Reading an antibody interface one mutant at a time

The target is a translation initiation factor, or possibly one domain of it: MKKKLISGFPSDIKESIELIEREAQKIVVTTEKRSYGKTVTLISGIEEEVAKGVLKNLKKKLGCGGTYKNGAIELQGDHRDKIKKILVEEGFKEENIEVE

The starting antibody Fv, with its heavy chain (HC) and light chain (LC) each numbered sequentially: VH: EVQLQESGPSLVKPSQTLSLTCSVTGDSVTSRHWSWIRKFPGNKLEYMGYISFTGNTDYHPSLKSRISITRDTSKNQYYLQLNSVTTEDTATYYCARHSLEYWGQGTSVTVSS VL: DIVLTQSPATLSVTPGDSVSLSCRASQSVSSYLHWYQQKSHESPRLLIKYASTLMSGIPSRFSGSGSGTDFTLSINSVETEDFGMYFCQQKKDTIYTFGGGTKLEIK

Modelled complex:
Amino acid sequence: MKKKLISGFPSDIKESIELIEREAQKIVVTTEKRSYGKTVTLISGIEEEVAKGVLKNLKKKLGCGGTYKNGAIELQGDHRDKIKKILVEEGFKEENIEVE
Amino acid sequence: EVQLQESGPSLVKPSQTLSLTCSVTGDSVTSRHWSWIRKFPGNKLEYMGYISFTGNTDYHPSLKSRISITRDTSKNQYYLQLNSVTTEDTATYYCARHSLEYWGQGTSVTVSS
Amino acid sequence: DIVLTQSPATLSVTPGDSVSLSCRASQSVSSYLHWYQQKSHESPRLLIKYASTLMSGIPSRFSGSGSGTDFTLSINSVETEDFGMYFCQQKKDTIYTFGGGTKLEIK
Repeated sequence: MKKKLISGFPSDIKESIELIEREAQKIVVTTEKRSYGKTVTLISGIEEEVAKGVLKNLKKKLGCGGTYKNGAIELQGDHRDKIKKILVEEGFKEENIEVE
Repeated sequence: EVQLQESGPSLVKPSQTLSLTCSVTGDSVTSRHWSWIRKFPGNKLEYMGYISFTGNTDYHPSLKSRISITRDTSKNQYYLQLNSVTTEDTATYYCARHSLEYWGQGTSVTVSS
Repeated sequence: DIVLTQSPATLSVTPGDSVSLSCRASQSVSSYLHWYQQKSHESPRLLIKYASTLMSGIPSRFSGSGSGTDFTLSINSVETEDFGMYFCQQKKDTIYTFGGGTKLEIK
């Protein structure tokens, strides 16, 4: 596959993810119990400028609500069984994703 | 490399509060969830609860009335407090990262008069 | 609570034997099931995560299988270093539970 050689900023979300993979060490997927027994899925390790696009895609593919706060993507429900696959499809390297 | 080390008393009297510290190196207490686990005589393991990277907690239902897990981000430590202990709280106590891949060495605590 | 029942409680074998350890859950845990080894005076060591994923540095003679409620840890050709306690642990819930353990001992 031919690489882009144009200088400047990334032209799509995949190029932004490649930049994050170079700089970020680890993406962590975990769950947390919230009020009234509700579970959320938390994804940390993605820079805020890229996380907005990743969040939009996750909400679409998972059919759930979500937001970005406290340095993490937060999704309604327990999505641990699906998150790694979706992130890899986005361009994140599997070895950099830890599901807890 | 992630390392965890428990510290605290080895002997606590009944009705007192057990207080333990976990010192973390190689990772941040604000980047992960952090857990406390104990092993009773007879090799039974019990997950006690966790503190999340956002500071929220959840606890084993049987312990909810007397357990507290807190943290100090400036010291990179998190803590266990267990109130009103009885001899049935005698165990080896472990701190661990939430994935349970990284464990401390464990600290033996005896509850006795 | 999700109860995990391990069998047998004790398994006595000769080095070189192949063995299977069972863990059964009281309700489905999907694939959210981990296996640990604990030797005397040591902390638990994670062997298998998510039912079947072997941890780095764990010998390939260990393998895991199952989903839902029935899980198996297999050891092909047990070595002397493998004797000790084995625990399963579910993480379907945010408050984990452990099985009662299987003691693997030399015959």

Every structure and every effect on binding described here is a computer prediction rather than a measurement.

1. The starting design is our first template, the design a mutant is built on and compared with. This mutant swaps R to L at HC position 32 and T to I at HC position 54. HC R32, in CDR-H1, rests against target V28 and forms salt bridges with E98 and E100, while HC T54, in CDR-H2, hydrogen-bonds to target E32. What the pair is predicted to do to binding is weaken it greatly. The model cannot place the mutant reliably, so there are no new contacts to read. Both swaps put a hydrocarbon where a polar group met a carboxylate, and either could be responsible.

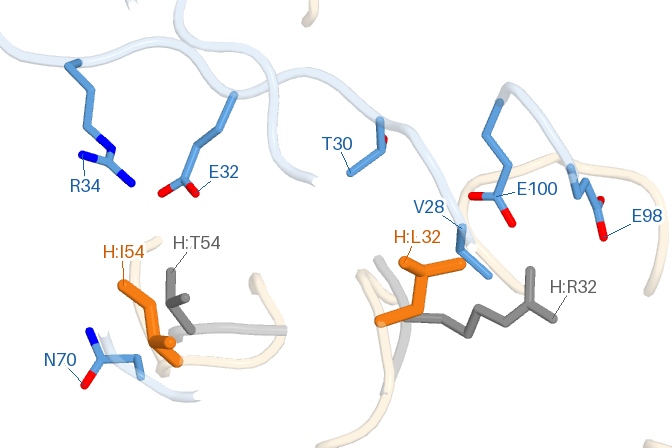
HC R32 to L and HC T54 to I near target V28, E32, E98 and E100, with old side chains in gray, new ones in orange and target residues in blue. Only one of the repeated predictions is pictured each time, with dashes for its possible hydrogen bonds; the text counts only contacts that most of the models share.

2. Next come Y to N at HC position 50 and S to T at HC position 99. HC Y50, in CDR-H2, hydrogen-bonds to the backbone of target K33, and HC S99, in CDR-H3, sits against target E100. This mutant probably binds far worse than the template, according to the model. Its position on the target is uncertain. N may be a poor substitute for a large ring, or T's extra methyl may crowd E100, but the two cannot be separated here.

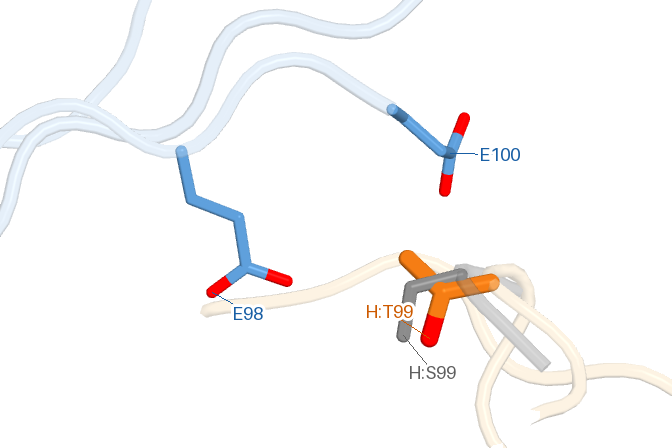
HC S99 to T, shown with target E98 and E100.

3. The swaps are S to T at HC position 31 and R to Y at HC position 97. HC S31, in CDR-H1, only grazes target S44, and HC R97, in CDR-H3, forms a salt bridge with target E98. The mutant is predicted to engage the target less strongly than the template does. No dependable bound structure emerges. Removing a positive partner for E98 is a plausible cause, though the swap at HC 31 may contribute.

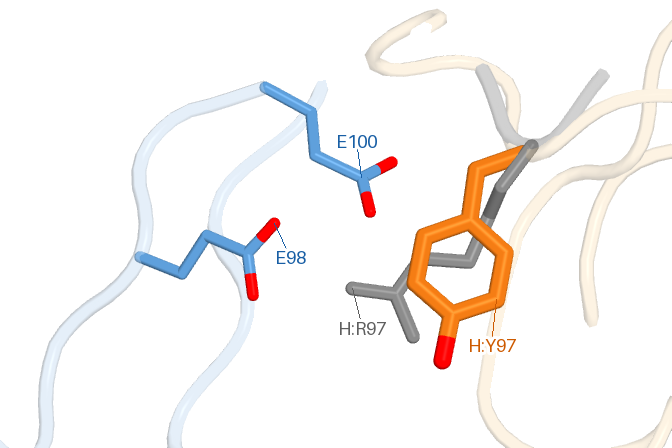
HC R97 to Y, shown with target E98 and E100.

4. This mutant has V to I at LC position 29, in CDR-L1, and Y to G at LC position 96, in CDR-L3. Neither original residue touches the target consistently. Here's the takeaway for the pair: predicted binding improves, and the mutant becomes the template. The new residues make no lasting contact either, but others shift. LC Y50 gains a hydrogen bond to the backbone of target E100, while LC K91 loses its bond to that backbone and is no longer close to the like charge of target R80. The benefit is presumably indirect, perhaps from loops settling in a way that eases repulsion.

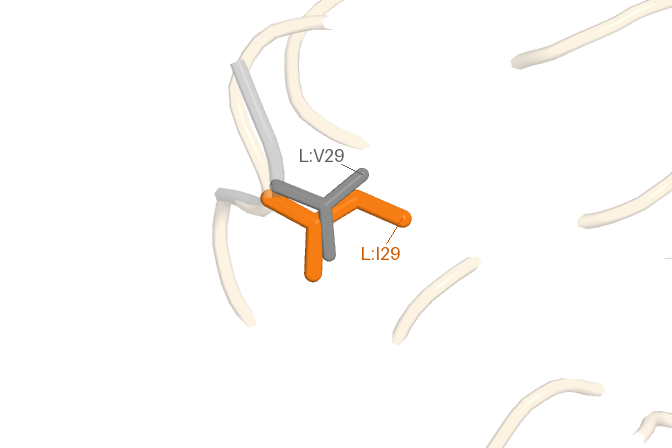
LC V29 to I, with no target residue near enough to be drawn.

5. We now swap H to V at HC position 98 and Y to Q at LC position 32. HC H98, in CDR-H3, brushes target T30 and E100, and LC Y32, in CDR-L1, lies against target R80. In the prediction, these swaps strongly disfavor binding. The model finds no arrangement it trusts. An aromatic face suits arginine's flat, charged end and Q offers no such face, which may explain the drop, although losing the HC H98 ring could matter too.

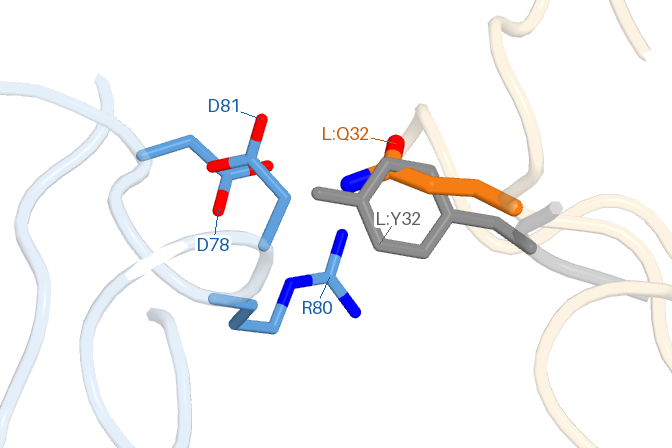
LC Y32 to Q, shown with target D78, R80 and D81.

6. A single swap follows, Y to L at LC position 50. This CDR-L2 tyrosine leans on target V99 and hydrogen-bonds to the backbone of E100. According to the prediction, the mutant binds about as well as the template, which stays in place. LC L50 loses the hydrogen bond and only skims V99. That bond therefore seems dispensable, at least when a sizeable nonpolar side chain fills the position.

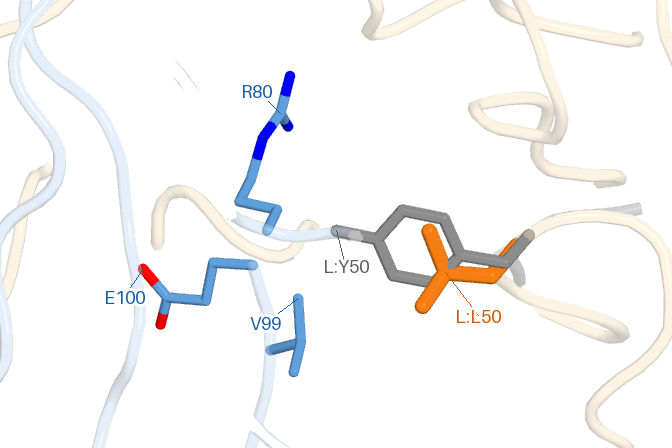
LC Y50 to L, shown with target R80, V99 and E100.

7. This mutant swaps K to R at LC position 91, in CDR-L3. LC K91 hydrogen-bonds through its backbone to target R80. What the swap is expected to do to binding is strengthen it, so LC R91 joins the template. The backbone bond remains and nothing new appears, leaving the gain unexplained by contacts. One possibility is that arginine's broader charged group better complements the acidic target E100 nearby.

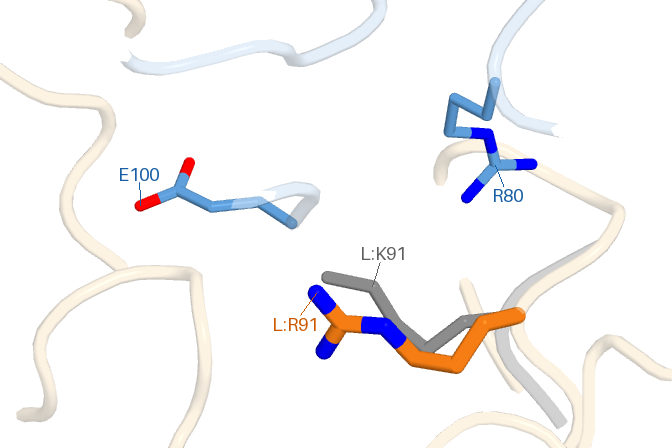
LC K91 to R, shown with target R80 and E100.

8. Here the swaps are R to I at HC position 32 and K to R at LC position 49. HC R32 touches target V28 and pairs with E98 and E100, while LC K49, a framework residue, has only faint contact with target E98 and V99. The modelled mutant probably binds much worse, and the template is unchanged. HC I32 still meets V28 but cannot form salt bridges, and LC R49 makes a new one with E98. The likely lesson is that a charge supplied from elsewhere does not replace an arginine that reaches both glutamates.

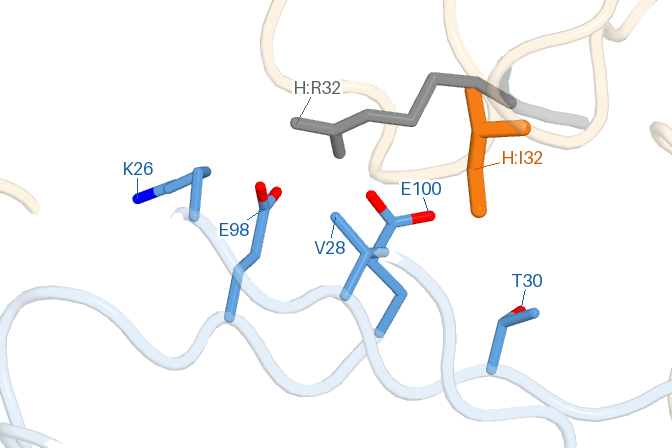
HC R32 to I, shown with target K26, V28, T30, E98 and E100.

9. Both chains change, with Y to N at HC position 50 and Y to F at LC position 50. HC Y50 bonds to the backbone of target K33, and LC Y50 contacts target V99 and the backbone of E100. The mutant is computed to engage the target less strongly than the template does. HC N50 has no stable contact, and LC F50 keeps V99 but loses the hydrogen bond. CDR-H2 also shifts: HC F53 picks up target S44, and HC T54 trades its bond to target E32 for contact with N70. Since mutant 6 loses the LC 50 bond at no apparent cost, suspicion falls more on HC N50.

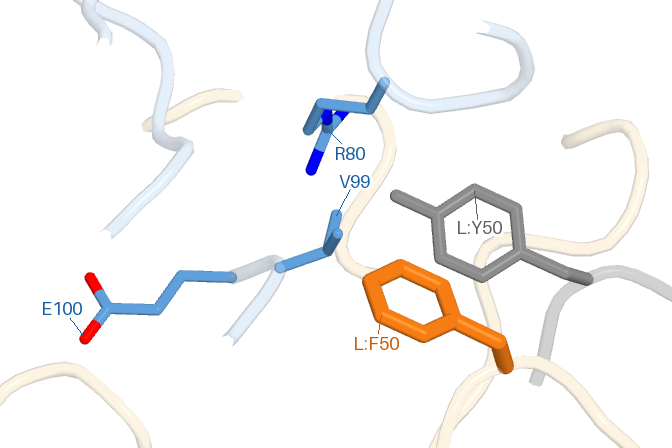
LC Y50 to F, shown with target R80, V99 and E100.

10. The next pair is R to F at HC position 32 and F to Q at HC position 53. HC R32 spans target V28, E98 and E100, and HC F53, in CDR-H2, covers target L42 and A72. The takeaway is that predicted binding deteriorates sharply, so neither swap is kept. HC F32 retains V28 without the salt bridges, and HC Q53 retains only L42. The missing charge is again a likely cause, possibly compounded by setting a polar amide on a nonpolar patch.

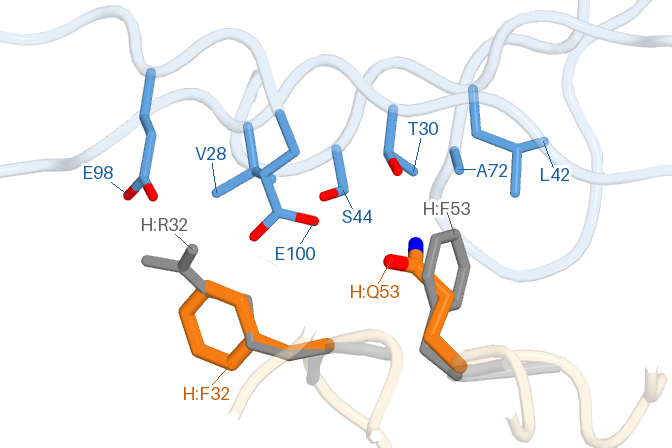
HC R32 to F and HC F53 to Q, shown with target V28, L42, A72, E98 and E100.

11. This mutant combines R to A at HC position 32 with Y to D at LC position 50. The arginine contacts target V28, E98 and E100, and the tyrosine contacts target V99 and the E100 backbone. Together the swaps are predicted to disfavor binding heavily, and we keep the template. HC A32 loses steady hold of the target and LC D50 hardly reaches V99, although HC R97 gains a salt bridge with E100. Removing a positive charge and adding a negative one probably both suit this acidic end of the target poorly.

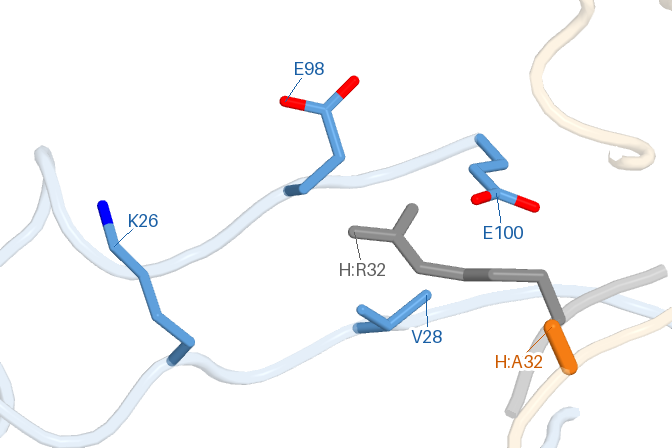
HC R32 to A, shown with target K26, V28, E98 and E100.

12. The only swap is R to M at LC position 91, where the arginine's backbone hydrogen-bonds to target R80. According to the prediction, the mutant binds far worse than the template, so R stays. LC M91 makes the same backbone bond, so the contacts do not account for the loss. M is long and flexible like K and R but uncharged, which suggests that positive charge matters here, perhaps because target E100 is nearby.

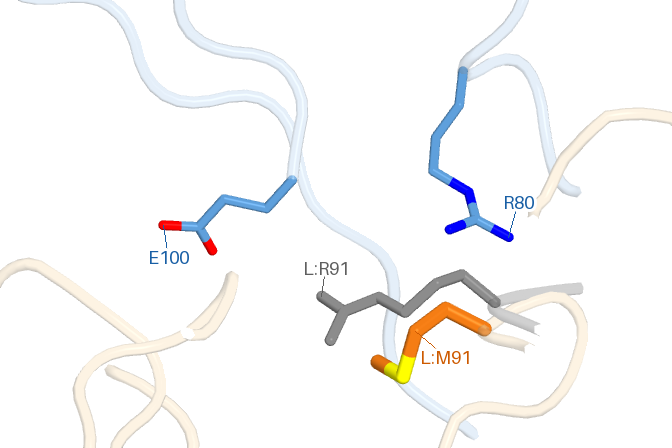
LC R91 to M, shown with target R80 and E100.

13. Two CDR-H2 rings change, Y to L at HC position 50 and F to L at HC position 53. HC Y50 bonds to the backbone of target K33, and HC F53 lies over target L42 and A72. What these swaps do to predicted binding is strengthen it, making this the new template. HC L50 has no regular target contact, and HC L53 keeps only L42. Meanwhile LC T94, in CDR-L3, leaves target E32 and K33 and hydrogen-bonds to T31. Smaller nonpolar side chains may let the target seat differently, though neither swap can be credited alone. HC N50 also loses the K33 bond, so its poorer showing may reflect its polarity or its accompanying swaps.

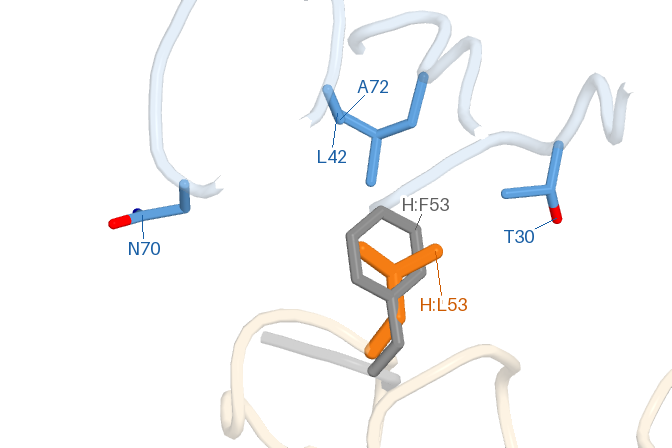
HC F53 to L, shown with target T30, L42, N70 and A72.

14. We swap Y to D at LC position 32 and R to N at LC position 91. Both residues meet target R80, the tyrosine with its ring and the arginine with its backbone. The prediction is that this mutant probably binds far worse, and it is set aside. LC D32 makes only glancing contact with R80, and LC N91 has no persistent contact. Changes spread: HC S31 and H33 gain hydrogen bonds to target S44 and T30, HC E101 moves away from target E98, HC D58 lets go of K33, and LC T94 loses T31. D might seem a natural partner for R80, but target D78 and D81 are close and may repel it. Losing the charge at LC 91 could also suffice, as mutant 12 suggests.

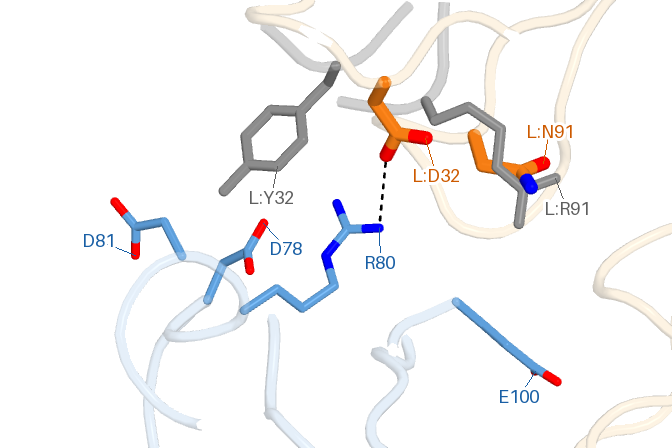
LC Y32 to D and LC R91 to N, shown with target D78, R80, D81 and E100.

15. This mutant has T to F at HC position 54 and N to Y at HC position 56. Both CDR-H2 residues hydrogen-bond to target E32, and HC N56 also nestles against it. The mutant is predicted to engage the target much less strongly than the template, which we retain. HC F54 finds target L42 and N70, but HC Y56 scarcely meets E32 and the hydrogen bonds from both positions vanish. HC S52 no longer presses against E32, nor HC L53 against L42. Bulky rings seem to break up a pocket of small polar groups suited to a carboxylate.

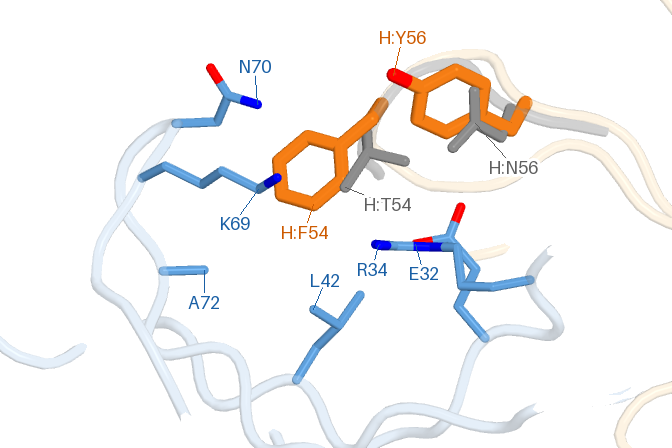
HC T54 to F and HC N56 to Y, shown with target E32, L42 and N70.

16. The swaps are D to N at HC position 58 and Y to W at LC position 50. HC D58, in CDR-H2, lies against target K33, and LC Y50 rests on target V99 and hydrogen-bonds to the backbones of V99 and E100. Here's the takeaway: predicted binding improves, and both swaps enter the template. HC N58 keeps its K33 contact and adds a hydrogen bond to that residue's backbone. LC W50 gives up the hydrogen bonds but covers both V99 and E100, and HC T54 gains contact with target L42. The amide can donate a hydrogen bond where a carboxylate cannot, and the larger ring offers more surface, so either may help.

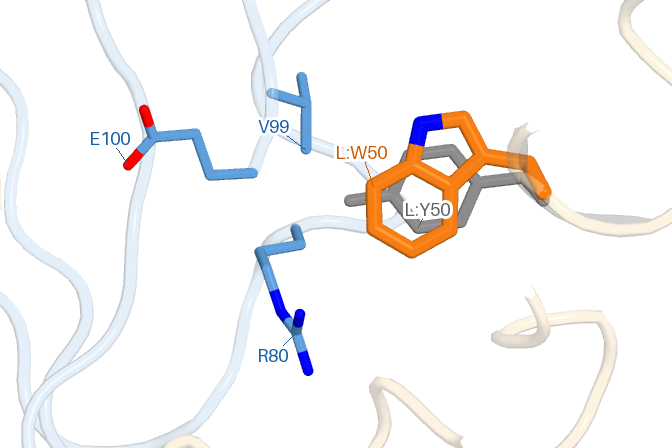
LC Y50 to W, shown with target R80, V99 and E100.

Mutant 16 is the best design overall, with a confidently modelled interface and far better predicted binding than the start. It carries L50, L53 and N58 in the HC, and I29, W50, R91 and G96 in the LC.

Its sequence is: VH: EVQLQESGPSLVKPSQTLSLTCSVTGDSVTSRHWSWIRKFPGNKLEYMGLISLTGNTNYHPSLKSRISITRDTSKNQYYLQLNSVTTEDTATYYCARHSLEYWGQGTSVTVSS VL: DIVLTQSPATLSVTPGDSVSLSCRASQSISSYLHWYQQKSHESPRLLIKWASTLMSGIPSRFSGSGSGTDFTLSINSVETEDFGMYFCQQRKDTIGTFGGGTKLEIK

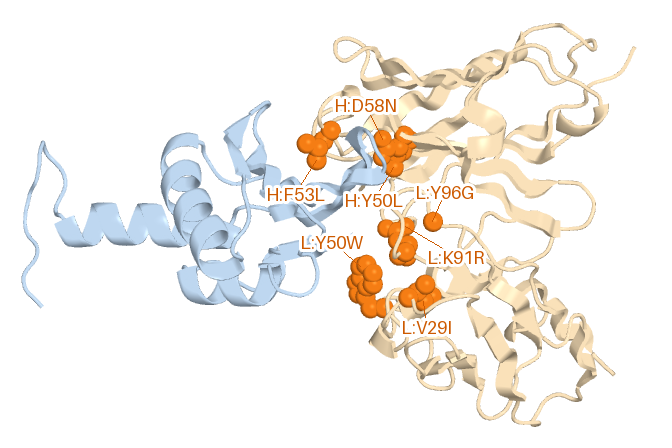
The whole final complex, with the target in pale blue, the binder in pale orange and side chains that differ from the start as orange spheres.

The predictions favor positive charge facing target E98 and E100. Keep arginine at HC 32 and HC 97: every mutant replacing either fares worse, although each also carries a second swap. The cleanest evidence is at LC 91, where single swaps put R ahead of K and far ahead of M, even though its only steady contact is a backbone bond to target R80.

Around target E32, the predictions favor small hydrogen-bonding side chains, namely HC S52, T54 and N56. Beside them, HC N58 suits the backbone of target K33, and leucines at HC 50 and 53 work well together, the latter resting on target L42. HC H33 and LC T94 hold the target strand at T30 and T31, though neither is tested by a swap. Target R80 appears to want an aromatic ring at LC 32, and target V99 a large, mostly nonpolar residue at LC 50, with W in the best design.

The changes to avoid, going by these predictions, are neutral replacements for the key arginines, acidic residues at LC 32 or LC 50, and bulky rings around target E32.